Designing a minibinder against the nonstructural protein of Blackfly microvirus SF02

The surface this binder covers is a hydrophobic patch formed by the target's strands and helices, bordered by loops and several acidic side chains. The starting design is a helical minibinder of 65 residues. All structures and binding effects here are computed, and none has been measured.

Target sequence: MKLLMCAVYDSKVSAYSPPIFFRTRGEAVRSFTDACGEEGSHLAKHGSDFRLWLLGHFDDNSGIVVAVSPLEPIIGADEVGPSMGEGDTPSVSLPQFSKRKA

Starting binder: MTAYERFQRMSPEEKRRAWRLSPQIARASSAQRRRYRRRGVSEGRLKAILAFYEAALARYLDSLQ

Co-folded model of the target and the binder:
């Protein structure tokens, strides 16, 4: 299976967390959203500082890693507040969840 | 109950299937803690990253049931 290699960037230390792997982009976003929704969440408190990024793909059959270059933003912690606003699915515009998408 | 505690209660076979979200990921590494100290930034901020790992592990474990 080709998995998404994802990491959290903290701008206050200019570094990515150790990566973790997801089956789908939606799984990654929902996990990040759940963490932001916890009471007292440090992610939510410092939302402009934290962003989930796609680093690459990992095929767990072959062991091959293919980097994504340039890195793709998935979603910032400051973009999670209104329950993602996932009422519709824009098919051809921006697949990335980005603060630029005002 | 934390996602780590749920993982610890899994059968050996279920634990092997969970390798993508190793329970070690749910803990800050020495390298991460050292990086925060060098930048003069509170290590408490690592709770943000750990909460994401816990949520990811929890969702993955739920998907196995």
């Amino acid at each position: 299976m080709k998995l998404l290699m994802c990491a959290v960037y903290d701008s206050k230390v200019s570094a990515y967390s150790p990566p973790i792997f997801f089956r789908t982009r939606g799984e990654a976003v929902r996990s990040f959203t759940d963490a932001c929704g916890e009471e007292g969440s440090h992610l939510a408190k410092h939302g402009s500082d934290f962003r989930l990024w796609l680093l690459g793909h990992f095929d767990d059959n072959s062991g091959i890693v293919v980097a994504v270059s340039p890195l793709e933003p998935i979603i910032g912690a400051d973009e999670v507040g209104p329950s993602m606003g996932e009422g519709d699915t824009p098919s051809v515009s921006l697949p990335q969840f980005s603060k630029r998408k005002a | 109950m934390t996602a780590y505690e749920r993982f610890q209660r899994m059968s050996p076979e279920e634990k092997r299937r969970a390798w993508r979200l190793s329970p070690q990921i749910a803990r800050a590494s020495s390298a991460q803690r050292r990086r925060y100290r060098r930048r003069g930034v509170s290590e408490g901020r690592l709770k943000a990253i750990l909460a994401f790992y816990e949520a990811a592990l929890a969702r993955y474990l739920d998907s196995l049931q």

Each variant is built on, and compared with, the best design so far, called the parent sequence. Edits are always in the binder, and target residues are labelled as such.

1. It seems that T2S, placed in the parent sequence, is inconsequential for predicted binding. Neither side chain at this N-terminal position holds a steady contact, so the missing methyl group probably matters little, although binder W19 newly touches target F21. The parent sequence stays.

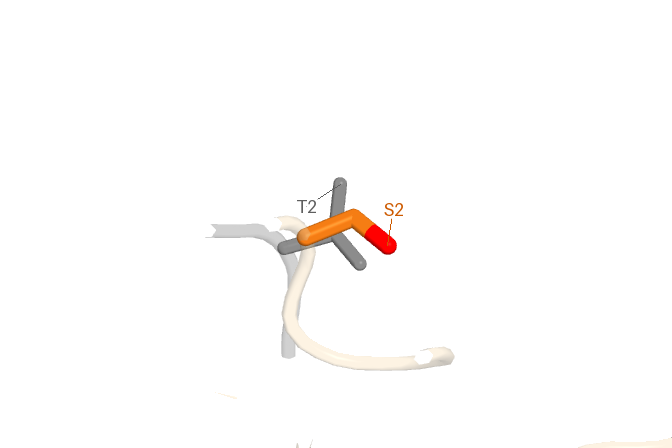
T2S, with the old side chain gray and the new one orange; target residues are blue in these close-ups, but none is near enough here. The close-ups each come from a single predicted structure, whose polar contacts are dashed; some don't hold up in repeat predictions, and the text doesn't count them.

2. Q32E on this target is a probable impairment of predicted binding. Q32, in helix 3, rests against target P18, and the variant has no reliable modelled pose. Glutamate has nearly the same shape, so its charge is the likely problem. The edit is dropped.

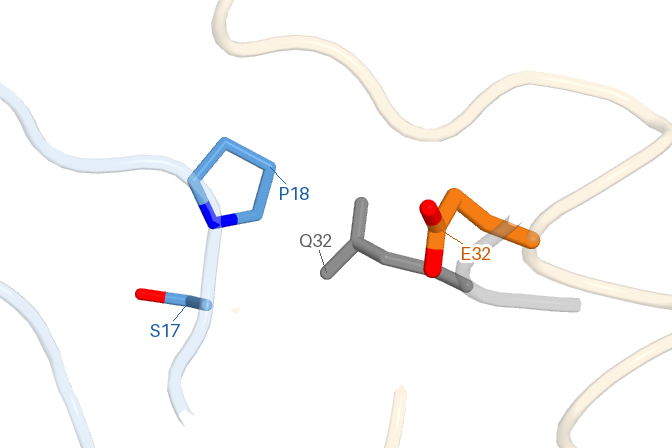
Q32E beside target S17 and P18.

3. Relative to the parent sequence, R45Y, A48V and Y53I make a far poorer predicted binder, with no dependable pose. All three lie in helix 4. R45 forms salt bridges with target D10 and D49, A48 fits against target H42, L43 and F50, and Y53 hydrogen-bonds to target S17 and the P18 backbone. Tyrosine lacks the charge, valine is bulkier and isoleucine has no hydroxyl, but the blame cannot be divided. None is kept.

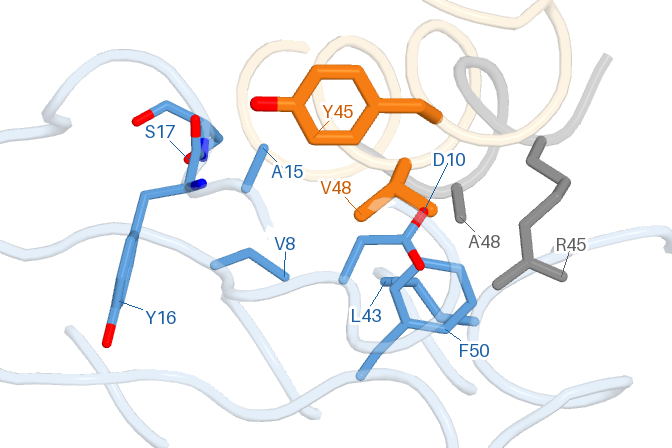
R45Y and A48V among target V8, D10, A15, Y16, S17, L43 and F50.

4. R35M is classed as strongly affinity-enhancing in the prediction. In helix 3, the arginine lies against target A15, whereas methionine settles on target P18. A flexible, uncharged chain plausibly suits the proline ring better. Binder Q24 also gains a hydrogen bond to the target F21 backbone, while binder R39 stops packing on target V13. This becomes the parent sequence.

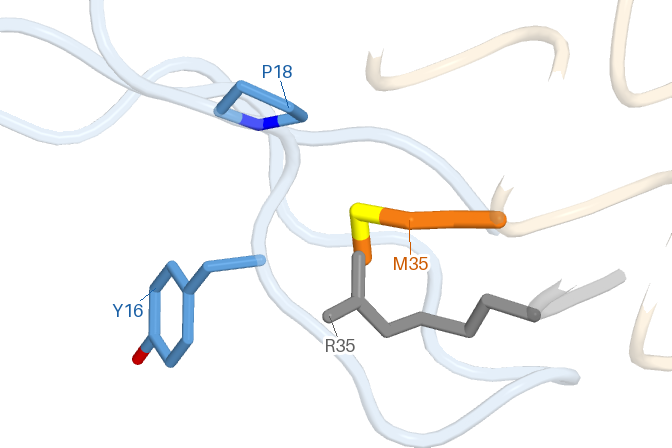
R35M near target Y16 and P18, with the old binder laid onto the new pose.

5. It seems that E5Q, Q8R and S29A together favor predicted binding. None of the old residues has a steady contact. Now R8 in helix 1 forms a salt bridge with target E38, Q5 grazes it, and A29 stays clear. Binder T2 and Y4 gain contact with target D34, though contacts with target R23 and D60 go. Removing a negative charge and adding a positive one probably suits this acidic edge, but no edit is tested alone. All three are carried forward.

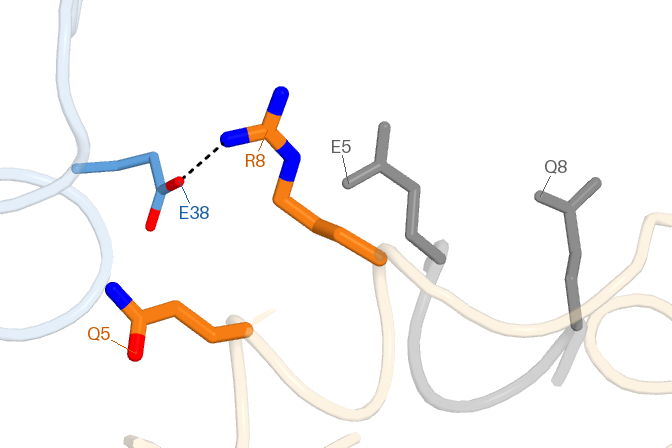
Q8R and E5Q near target E38, with the old binder laid onto the new pose.

6. S30R, Q32A and V41A on this target are a probable large impairment of predicted binding. Position 30 makes no steady contact either way, and loop position 41 only brushes target V13. Q32 touches target S17 and P18, while alanine keeps only P18. Binder T2 and Y4 also let go of target D34. The set is dropped.

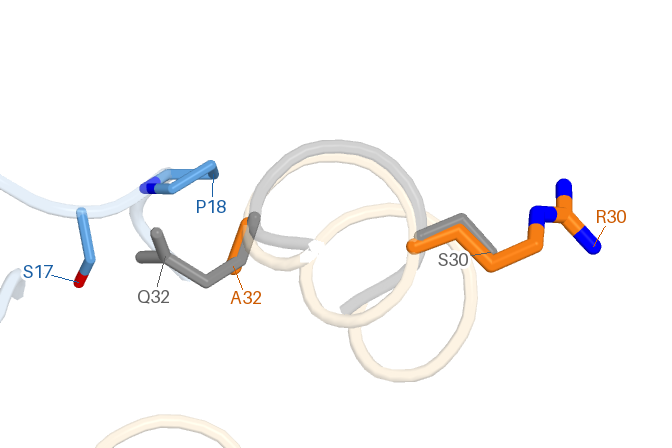
Q32A and S30R, with target S17 and P18.

7. Relative to the parent sequence, Q32A alone makes a far poorer predicted binder. Position 32 again loses target S17, and the T2 and Y4 contacts with target D34 again vanish, so this edit is enough to explain the previous result. With Q32E in mind, the site seems to need both glutamine's reach and its neutrality. Q32 stays.

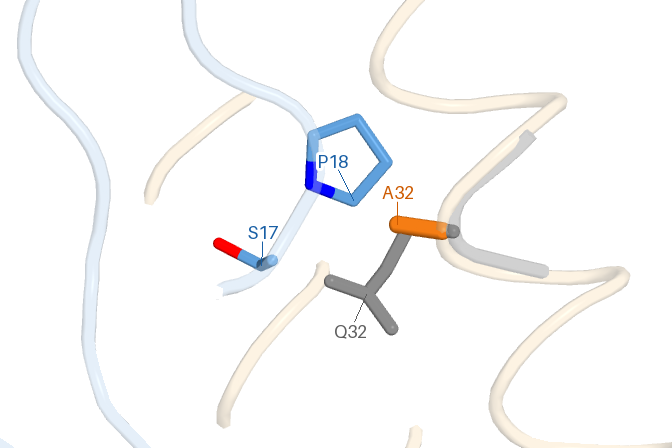
Q32A beside target S17 and P18.

8. I25W is classed as strongly affinity-reducing in the prediction. I25, in helix 3, packs against target I20, and with tryptophan no trustworthy pose emerges. The large indole ring probably cannot fit this aliphatic contact. I25 stays.

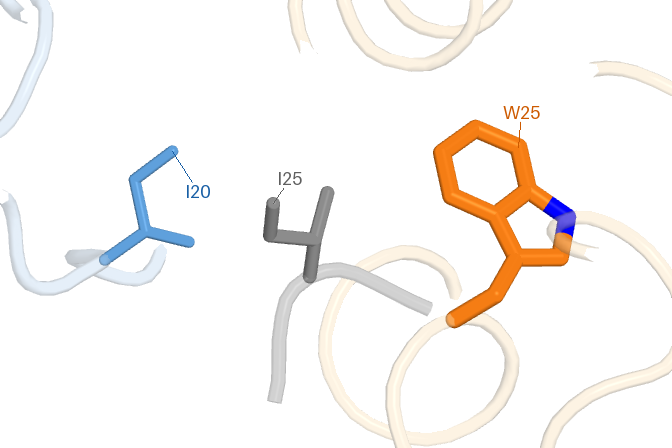
I25W beside target I20, with the variant laid onto the earlier design's pose.

9. It seems that Y4H, Y36H and Y60K together are very unfavorable to predicted binding. Y4 covers target D34, A35 and E38, while Y36 hydrogen-bonds to target D10 and leans on target V13. Neither histidine holds a steady contact, perhaps because it is shorter, and position 60 has none either way. The salt bridge from binder R8 to target E38 also breaks. No single edit can be blamed, and none is kept.

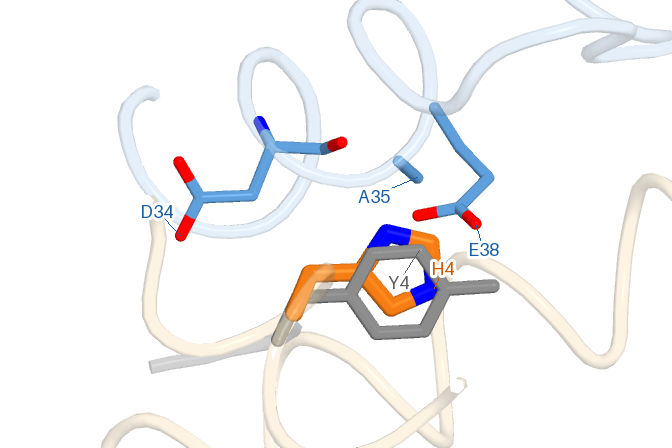
Y4H near target D34, A35 and E38.

10. L50M on this target is a probable wash for predicted binding. Although it sits in helix 4, position 50 has no steady target contact with either hydrophobic side chain. Binder Q24 loses its packing on target F21 at no evident cost. The parent sequence stays.

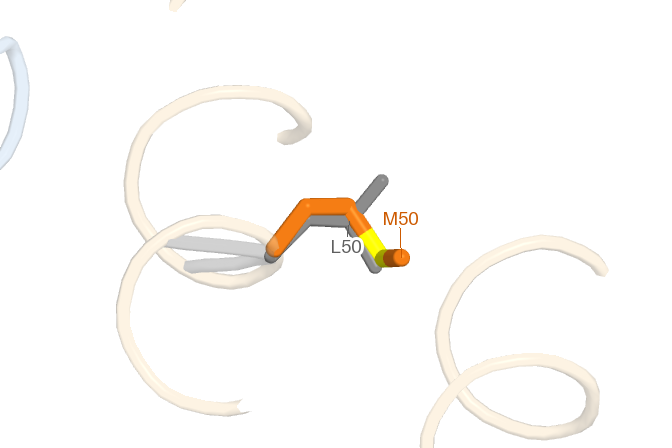
L50M, with no target residue close enough to draw.

11. Relative to the parent sequence, Q5M, R8M and R45H make a far poorer predicted binder, without a credible pose. The edits remove a light touch and a salt bridge at target E38, plus the salt bridges from R45 to target D10 and D49. Methionine is uncharged and histidine mostly so, which suggests lost charge pairing, though the sites are not separated. All are dropped.

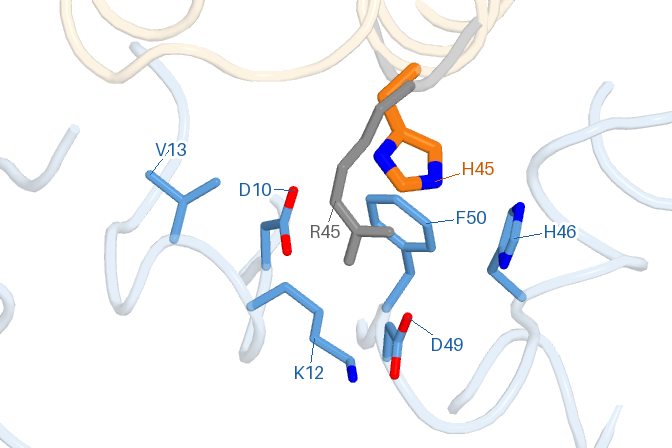
R45H among target D10, K12, V13, H46, D49 and F50, with the variant laid onto the earlier design's pose.

12. Q32L, Y36K and G44S are jointly classed as strongly affinity-reducing in the prediction. Leucine, like alanine, keeps target P18 but loses S17. Lysine holds neither of Y36's contacts with target D10 and V13, despite a charge that could complement the aspartate. S44 adds hydrogen bonds to target H42 and H46, where glycine only brushes H42, but any benefit appears outweighed. None is kept.

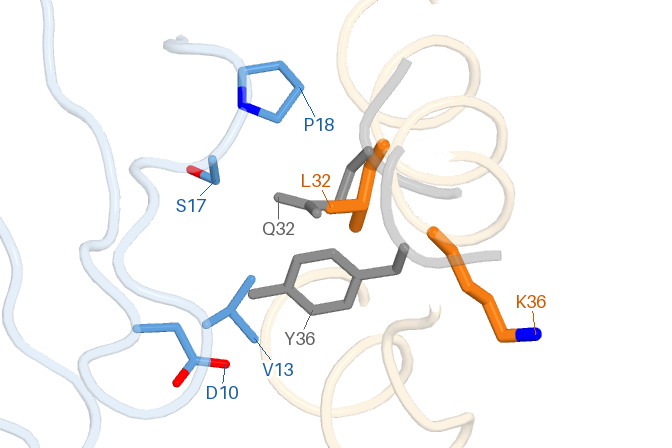
Y36K and Q32L with target D10, V13, S17 and P18.

13. It seems that A51E, placed in the parent sequence, is favorable to predicted binding. Alanine in helix 4 only skims target A35. Glutamate reaches further, hydrogen-bonding to target S41 and H42 and to the backbone of H42 and L43. Its carboxylate may cap the start of that target helix, where backbone NH groups need acceptors. This becomes the parent sequence.

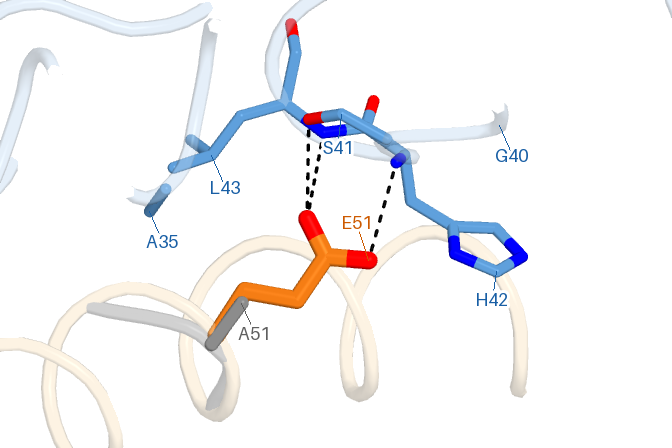
A51E among target A35, G40, S41, H42 and L43.

14. F52W on this target is a probable wash for predicted binding. F52 fills the hydrophobic patch at target V8, I20, F22, S31, F32 and L52. Tryptophan keeps all of these, adds target A7 and hydrogen-bonds to target S31. The site apparently has room, but the contacts do not explain why nothing is gained. F52 stays.

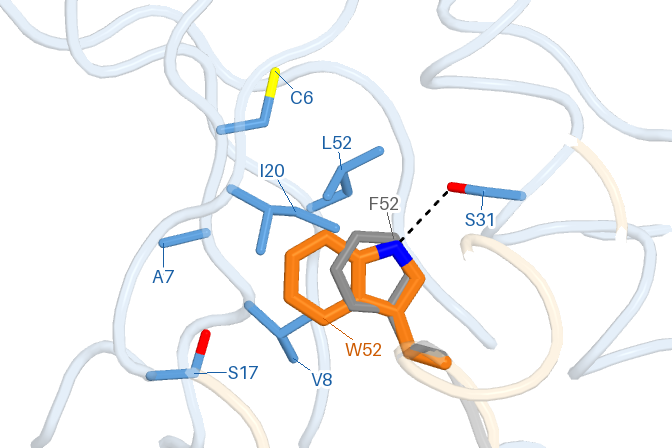
F52W among target C6, A7, V8, S17, I20, S31 and L52.

15. Relative to the parent sequence, I25V, Y36L and A55H make a far poorer predicted binder, with no convincing pose. Valine offers less to pack against target I20, leucine cannot hydrogen-bond to target D10, and histidine may crowd target S31 and A35, where A55 sits. Any of these could be responsible, and all are dropped.

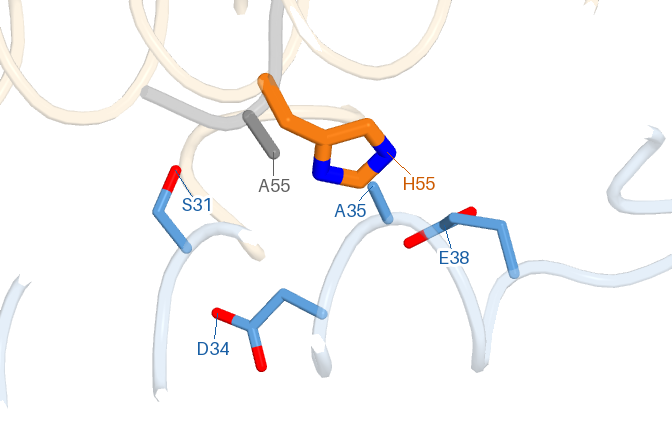
A55H near target S31, D34, A35 and E38.

16. A48V is classed as strongly affinity-reducing in the prediction. Valine keeps alanine's contacts with target H42, L43 and F50 and adds H46. However, binder K47, E51 and M35 lose packing on target H42, S41 and P18, respectively. The branched side chain probably wedges helix 4 out of position, which may also have contributed in variant 3. A48 stays.

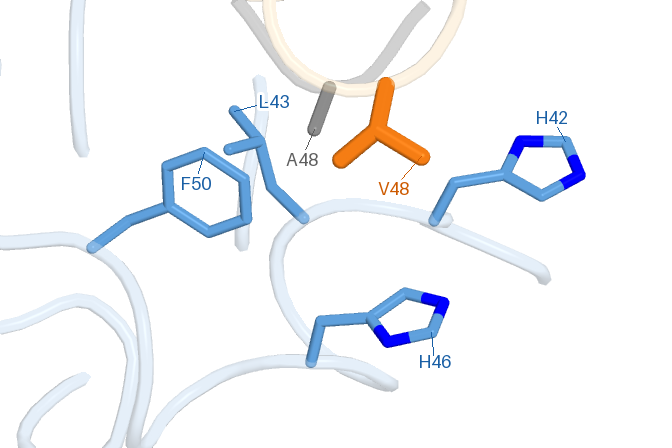
A48V against target H42, L43, H46 and F50.

The best design overall is variant 13, which carries E5Q, Q8R, S29A, R35M and A51E. It has a confidently modelled interface and is predicted to bind far better than the starting design.

Final binder: MTAYQRFRRMSPEEKRRAWRLSPQIARAASAQRRMYRRRGVSEGRLKAILEFYEAALARYLDSLQ

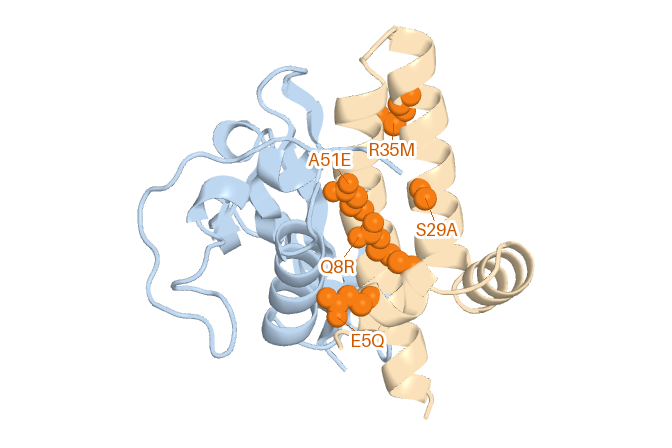
The final complex, with the target pale blue, the binder pale orange and side chains that differ from the start as orange spheres.

For this target, the predictions favor a binder anchored by helix 4, with an aromatic residue at 52 in the hydrophobic patch, alanine at 48 and glutamate at 51 facing target S41 to L43. Helix 3 does best with glutamine at 32 and methionine at 35 against target P18, and isoleucine at 25 against target I20.

The modelled interface also supports R45 for target D10 and D49, Q5 and R8 for target E38, tyrosines at 4, 36 and 53, and a small residue at 55, though these are tested only in combination. The predictions argue against extra bulk at 25 or 48, an acidic or shortened side chain at 32, and stripping positive charge from beside the target's acidic residues.